Mutating a nanobody against a DUF86 domain-containing protein

The surface that the nanobody came to cover on this DUF86 domain-containing protein was mostly helical, with a few loop residues, and it mixed charged, polar and hydrophobic side chains. All structures and binding outcomes described here were computed, and none was measured.

Target sequence: MRRDIKLYVNDILDAILAIEKFVEGMNFEKFKRDDKTSSAVIRKFEIIGEATKHIPDEIRQKYPNIPWKEMAGFRDKLIHFYFGIKYELVWNTIKIELPELKNKIEKVLKELGGE

Starting nanobody: QVQLQESGGGLVQPGSSLRLSCAASGFTFSSYSMHWVRQAPGKGPEWVSIISPKGSFTNYATSVKGRFSISRDNPSKTLYLQMNSLRPEDSAVYYCARPRRYLSLLIDVDPDSLYRGQGTQVTVSS

Backbone model:
């Protein structure tokens, strides 16, 4: 159980790091036009959502500043955007919220590793 | 409760400028990204711009990039949209909007995921 939780949290971190690597050196206009990269980024957000679904409430309550519910719903929200997929909104998440989320997930991994 | 009140709209000619303001209350303004969304008659809502909580990152819809500038003043809890070189297609009700959840991810930017005010009308016609 605890080892499985570490694996899911690590899957979240690995997906975040992959997104950062995928968009490295890009500006928004290049991202918007690059269907391969934007599709890969969206897939990584889906992976974050699936891994988050396996994080038990006990852990979620220890880290209330991490938006677990929203992360778990990434795939469903991206598919059902009223405006259609807006590359601006994906890009804004990468630039505004992802760096902070990365730091918080790294903290969770470190604290789980200190078992 | 979250309250957002937009002002500064009006009737102007093409090429004119307007500055929209939004007074925020009922939440910790400096902790949230803020958005402008607009809606023309008979059309769905269109996202216009975002600004990060501290103002260090901004982004714009392609249709307004280079003409509009979003800013915020956290001490006065006020969001701004400077609109330059206005076009008839910019005519809409403009809404100031906040994500519903603290530290929310991008997914909260559709109209049902945002708190918004009553809007301010911008009309650009000759």
């Amino acid at each position: 159980m605890r080892r499985d939780i570490k694996l899911y949290v690590n899957d979240i971190l690995d997906a975040i790091l992959a997104i950062e690597k995928f968009v490295e050196g890009m500006n928004f206009e290049k991202f918007k036009r690059d269907d391969k990269t934007s599709s890969a980024v969206i897939r990584k957000f889906e992976i974050i959502g699936e891994a988050t679904k396996h994080i038990p409430d006990e852990i979620r309550q220890k880290y209330p500043n991490i938006p677990w519910k929203e992360m778990a719903g990434f795939r469903d929200k991206l598919i059902h955007f009223y405006f259609g997929i807006k590359y601006e909104l994906v890009w804004n998440t990468i630039k505004i919220e992802l760096p902070e989320l990365k730091n918080k997930i790294e903290k969770v991994l470190k604290e789980l590793g200190g078992e | 409760q979250v309250q957002l009140q937009e002002s500064g709209g009006g009737l102007v000619q093409p090429g004119s400028s307007l500055r929209l303001s939004c007074a925020a209350s009922g939440f910790t303004f400096s902790s949230y990204s803020m958005h402008w969304v607009r809606q023309a008659p008979g059309k769905g809502p269109e996202w216009v711009s975002i600004i990060s909580p501290k103002g260090s990152f901004t982004n714009y819809a392609t249709s307004v990039k280079g003409r509009f500038s979003i800013s915020r003043d956290n001490p006065s809890k006020t969001l701004y949209l400077q609109m330059n070189s206005l076009r008839p297609e910019d005519s809409a009700v403009y809404y100031c909007a906040r994500p519903r959840r603290y530290l929310s991810l991008l997914i909260d930017v559709d109209p049902d995921s945002l708190y918004r005010g009553q809007g301010t009308q911008v009309t650009v016609s000759s």

Residues are numbered sequentially along each chain, without an antibody numbering scheme. Every mutation was made in the nanobody, on the best design so far, called the parent. The starting design could not be placed reliably on the target.

With Leu105Asp and Pro111Glu, both in CDR3, the third binding loop, predicted binding came out weaker than for the parent. The mutations added two negative charges, but neither design had a dependable pose, so contacts could not explain the loss.

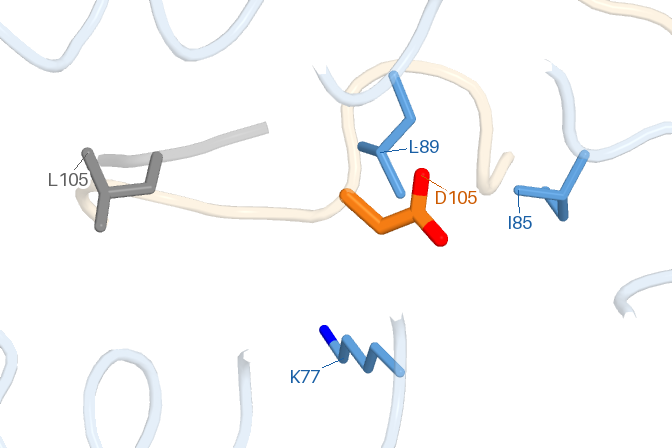
Leu105Asp near target Lys77, Ile85 and Leu89, with the parent laid onto the new pose, the old side chain gray, the new one orange and target residues blue. These views use one predicted model apiece and draw its polar contacts as dashes; only those that persist from model to model count as bonds in the text.

All told, the Pro53Lys mutant was predicted to bind far more strongly, and it became the parent. The nanobody now took a definite pose, in which Lys53 of CDR2 formed a salt bridge with target Glu100. That charge pair probably helped to locate the binder, although removing proline may also have freed the loop.

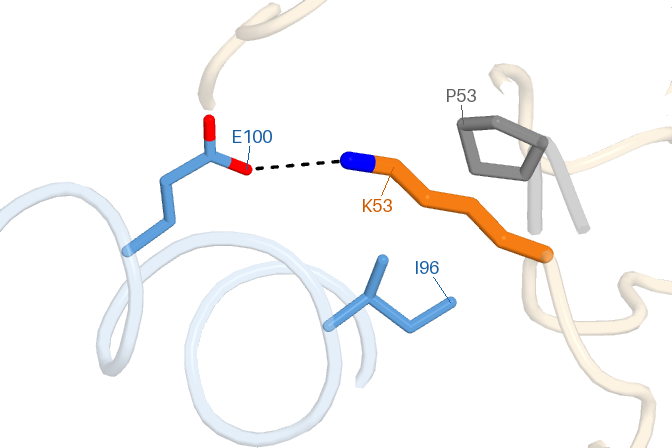
Pro53Lys with target Ile96 and Glu100.

Against the parent, the CDR2 mutant Ser52Leu/Phe57Val lost heavily on predicted affinity. Ser52 had rested against target Ile96, and Phe57 had spread over target Trp91, Asn92, Lys95 and Ile96. The mutant bound in a different pose, with Leu52 on target Ile85 and Glu88 and Val57 on target Gly84. Added bulk at 52, loss of the broad ring at 57, or both may have dislodged the loop.

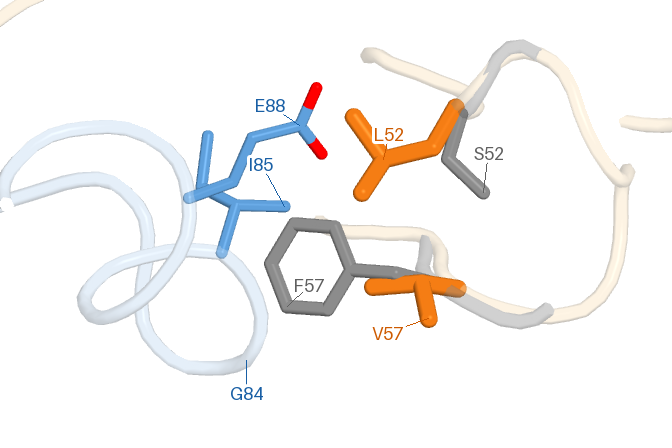
Ser52Leu and Phe57Val with target Gly84, Ile85 and Glu88, the parent laid onto the new pose.

The mutant carrying Ser33Tyr in CDR1 and Ser104Lys in CDR3 was a far weaker predicted binder than the parent. Ser33 had sat against target Ile96 and Ser104 had grazed target Glu97, but now no reliable pose emerged. A lysine near a glutamate can look attractive, yet one or both larger side chains may have lacked room.

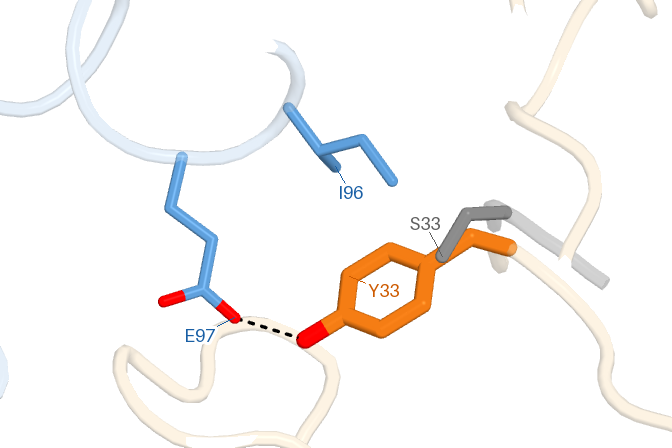
Ser33Tyr with target Ile96 and Glu97.

With Leu103Ile and Asp108Leu in CDR3, computed binding came out weaker than for the parent. Leu103 had lain against target Pro67, Glu97, Leu101 and Lys104, whereas isoleucine met target Pro67 and Phe74 and made a backbone hydrogen bond to Glu97. Leu108 still touched target Leu89 but could not keep aspartate's salt bridge to target Lys86. Binder Ser104 and Leu105 gained hydrogen bonds, which apparently did not repay the lost packing and charge pairing.

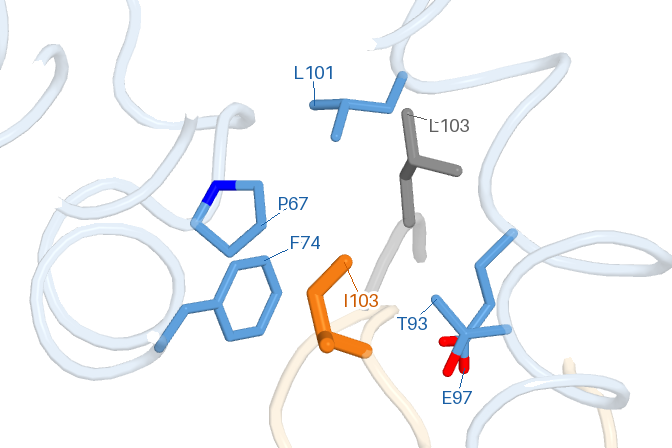
Leu103Ile with target Pro67, Phe74, Glu97 and Leu101, the parent laid onto the new pose.

All told, the Ser33Gln/Tyr102Glu mutant bound more strongly in the prediction, and both mutations were carried forward. Position 33 exchanged its contact with target Ile96 for a hydrogen bond to target Glu97, which suited glutamine's longer reach and donor amide. Position 102 in CDR3 only brushed that glutamate before and after. The new bond was a plausible cause, but neither mutation was tested alone.

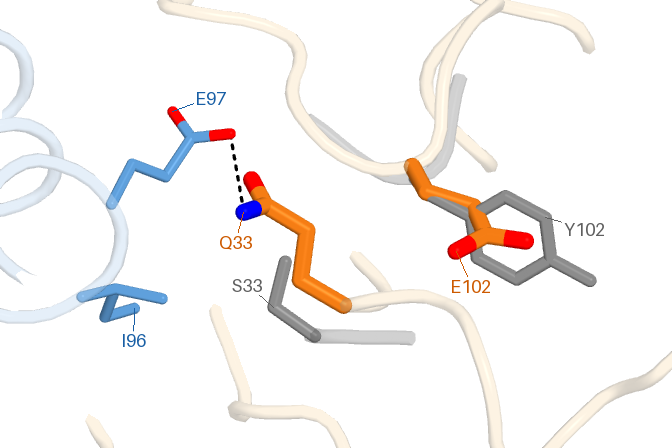
Ser33Gln and Tyr102Glu with target Ile96 and Glu97.

Against the parent, the CDR3 mutant Leu105Glu/Leu106Asn lost by a wide margin on predicted affinity. Leu105 had nestled among target Pro67, Met71, Phe74, Thr93 and Glu97, while Leu106 had made a backbone hydrogen bond to target Thr93. The mutant had no settled pose. Burying a carboxylate in a largely hydrophobic patch, beside another acid, would be costly, though the asparagine may also have contributed.

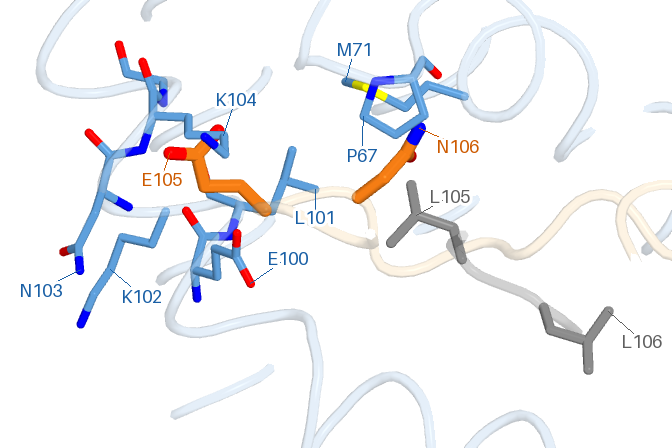
Leu105Glu and Leu106Asn laid onto the parent's pose, near target Pro67, Met71, Glu100 and Leu101.

The Ser104Tyr/Asp108Glu mutant was modelled as a much weaker binder than the parent. Tyr104 kept serine's backbone hydrogen bond to target Glu97. Glu108 leaned on target Leu89, where aspartate had only skimmed target Lys77 and Leu89. These small differences did not explain so large a loss.

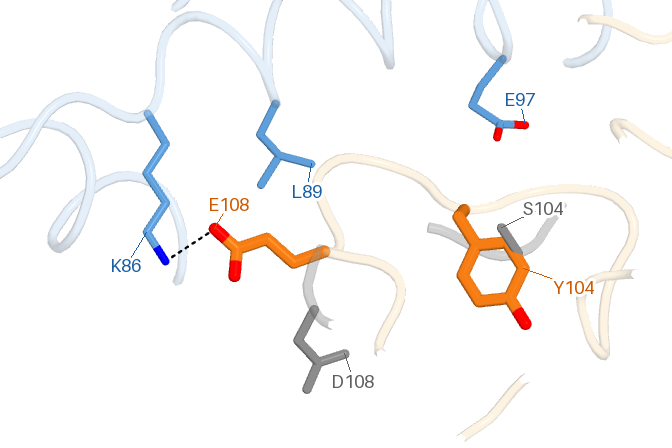
Ser104Tyr and Asp108Glu with target Lys86, Leu89 and Glu97, the parent laid onto the new pose.

With Leu105His and Leu106Tyr, predicted binding came out far weaker than for the parent. The leucines had held CDR3 against the target around Phe74 and Thr93, and without them the nanobody could not be placed with confidence. Rigid, more polar rings probably fitted this surface less well than aliphatic side chains.

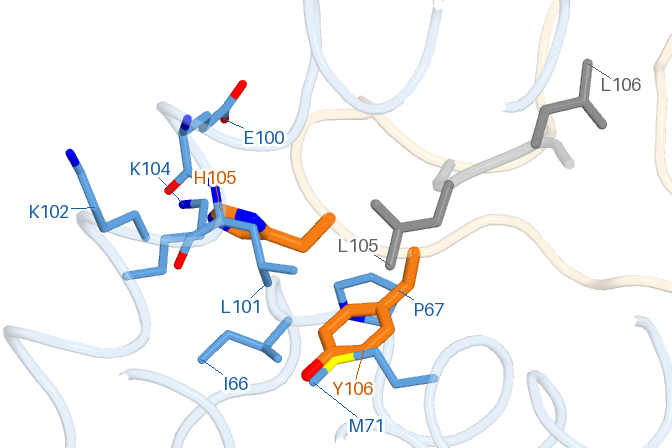
Leu105His and Leu106Tyr laid onto the parent's pose, near target Ile66, Pro67, Met71 and Leu101.

All told, the Gln33Glu/Leu103Arg mutant was expected to bind far more weakly. No trustworthy pose remained to show new contacts. Glutamate at 33 would have faced target Glu97 with a like charge in place of a hydrogen bond donor. Arginine at 103 would have brought a positive charge where leucine had lain beside target Leu101 and Lys104. Either could have done the damage.

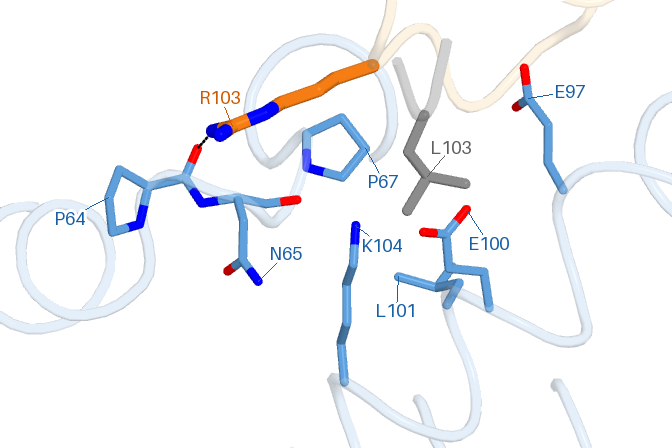
Leu103Arg with target Pro67, Glu97, Glu100, Leu101 and Lys104.

Against the parent, the CDR3 mutant Arg101Ser/Leu106Val lost on computed affinity. Arg101 had hydrogen bonded to the backbone of target Pro64 and rested on target Pro67, while the short serine made no lasting contact. Val106 lacked the backbone bond to target Thr93 and only grazed that residue and Leu89. Reduced reach at either position could have accounted for the result.

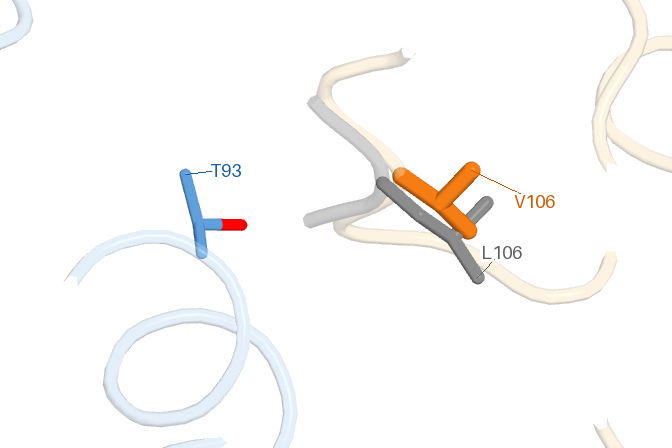
Leu106Val with target Thr93.

The single mutant Leu106Tyr was a weaker predicted binder than the parent. Tyrosine lay against target Glu70, Phe74 and Lys77, but the backbone bond to target Thr93 passed from position 106 to binder Leu105, which lost its packing against target Glu97. The ring seemed to have shifted the loop. Because the loss was smaller than with Leu105His/Leu106Tyr on the same parent, the histidine had evidently done further harm in that pair.

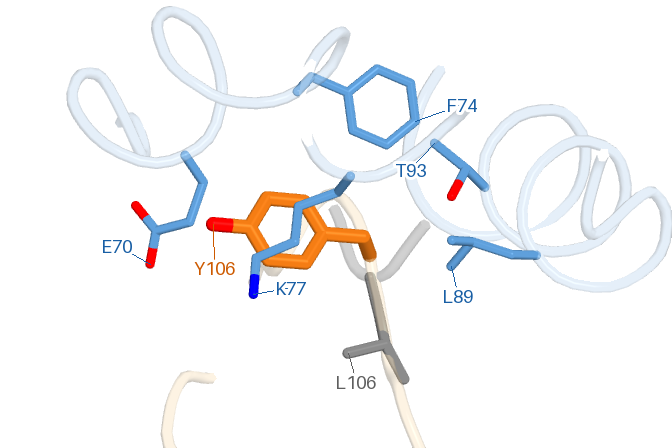
Leu106Tyr with target Glu70, Phe74, Lys77 and Thr93.

With Ile107Pro in CDR3, predicted binding came out about equal to that of the parent, which was retained. Isoleucine had made only glancing contact with target Lys77, Leu89 and Thr93, and proline did likewise with the latter two. Binder Thr62 gained a hydrogen bond to target Lys32 without evident net benefit. The side chain at 107 appeared to contribute little.

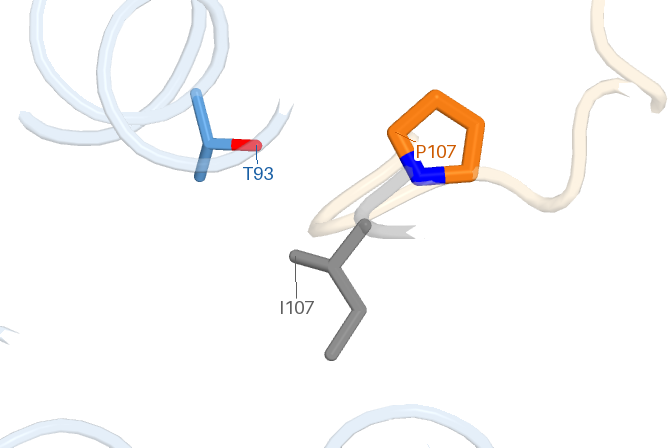
Ile107Pro with target Thr93, the parent laid onto the new pose.

All told, the Ser52Asp/Pro111Gly mutant was predicted to bind more strongly, and it became the parent. Asp52 sat against target Ile96 as serine had, and position 111 had no stable target contact in either design. These contacts did not explain the gain. A change in loop shape or flexibility was possible, but neither mutation could be credited separately.

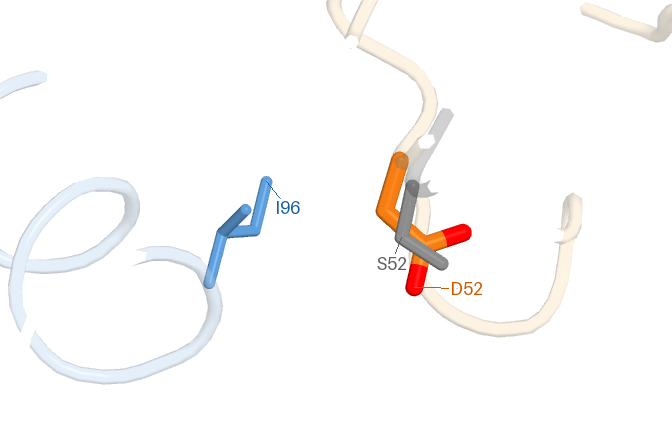
Ser52Asp with target Ile96.

Against the parent, the CDR2 mutant Asn59Ser roughly tied on predicted affinity and was not kept. Serine preserved the hydrogen bond to target Asn92 but gave up packing against it. Elsewhere, binder Asp108 and Asp110 gained salt bridges to target Lys86, and binder Trp47 lost contact with target Leu89. The smaller polar residue may have sufficed, or these changes may have cancelled.

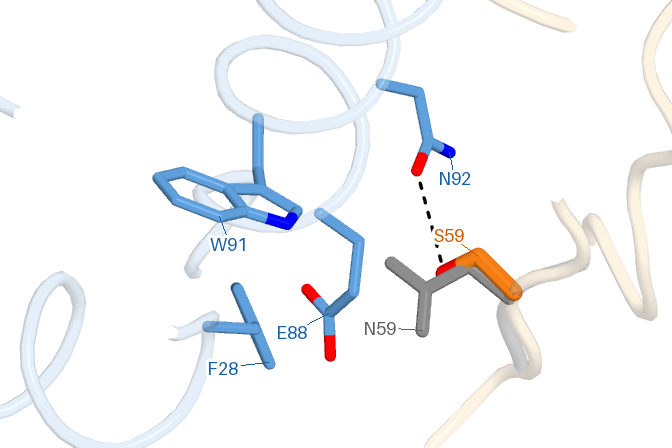
Asn59Ser with target Phe28, Glu88, Trp91 and Asn92.

The Leu106Thr mutant was computed to be a weaker binder than the parent. In this parent, Leu106 was tucked among target Phe45, Phe74, Leu78, Phe81, Val90 and Thr93, with backbone hydrogen bonds to Lys77 and Thr93. Threonine touched only target Lys77, and was probably too short and polar to fill that hydrophobic pocket. Binder Glu102 also came close to the like charge of target Glu100.

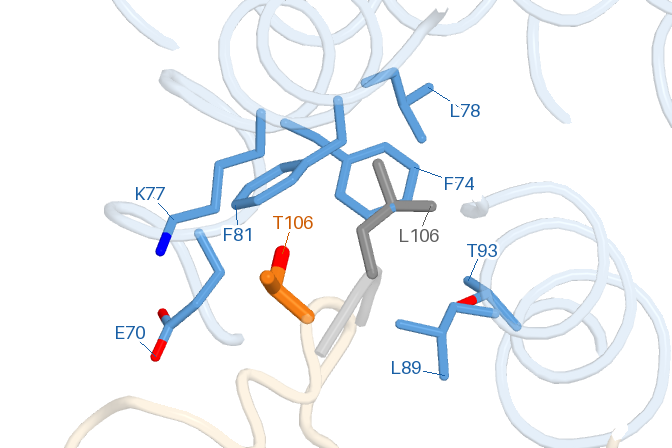
Leu106Thr with target Phe74, Lys77, Leu78, Phe81 and Thr93.

With Leu103Asn and Leu106Met, predicted binding came out far weaker than for the parent. Asn103 traded leucine's broad packing for a hydrogen bond to the backbone of target Asn65. Met106 still reached target Phe45, Phe74 and Leu78, but lost Phe81, Val90 and the backbone bond to Thr93. Binder Leu105 lost a backbone bond to target Glu97, while binder Arg101 gained a salt bridge to target Glu70. The new polar contacts seemed a poor exchange, though each mutation's share remained unknown.

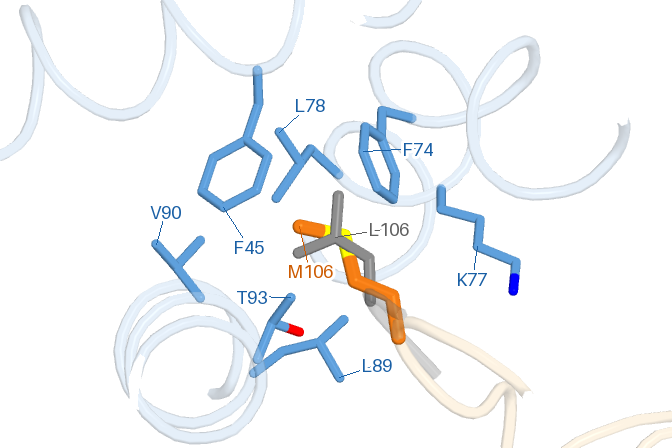
Leu106Met with target Phe45, Phe74, Lys77, Leu78 and Thr93.

The best design overall carried Ser33Gln, Ser52Asp, Pro53Lys, Tyr102Glu and Pro111Gly. It had a confidently modelled interface and was predicted to bind far better than the start.

Final nanobody: QVQLQESGGGLVQPGSSLRLSCAASGFTFSSYQMHWVRQAPGKGPEWVSIIDKKGSFTNYATSVKGRFSISRDNPSKTLYLQMNSLRPEDSAVYYCARPRRELSLLIDVDGDSLYRGQGTQVTVSS

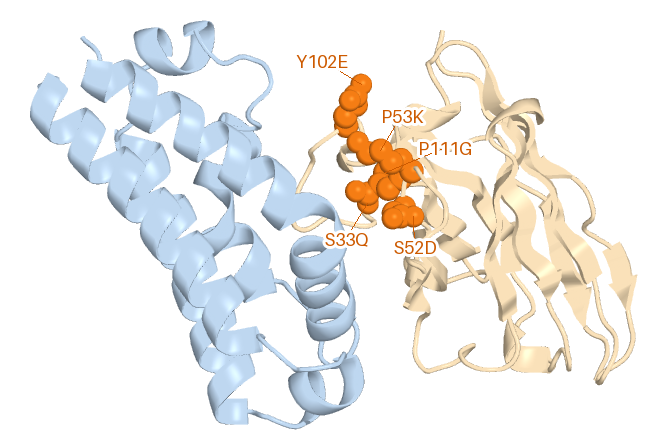
The final complex, with the target pale blue, the binder pale orange and side chains that differ from the start as orange spheres.

The predictions favored a hydrophobic core of three CDR3 leucines: Leu103 against target Pro67 and Leu101, Leu105 against target Met71 and Phe74, and Leu106 in the pocket lined by target Phe45, Leu78 and Phe81. Backbone hydrogen bonds tied this stretch to target Lys77, Thr93 and Glu97. Every mutant that replaced one of these leucines fared worse, although only position 106 was tested alone.

Around that core, the predictions favored a positive charge at binder position 53 for target Glu100, the clearest single gain. Paired mutations gave more tentative support to a neutral donor at 33 for target Glu97, an aromatic ring at 57 and a compact residue at 52 over target Ile96, and a long arginine at 101 reaching the target loop at Pro64. Binder positions 59 and 107 tolerated the substitutions tried. The changes to avoid were putting charged, polar, aromatic or beta-branched side chains in place of the core leucines, and giving up their packing for an extra hydrogen bond.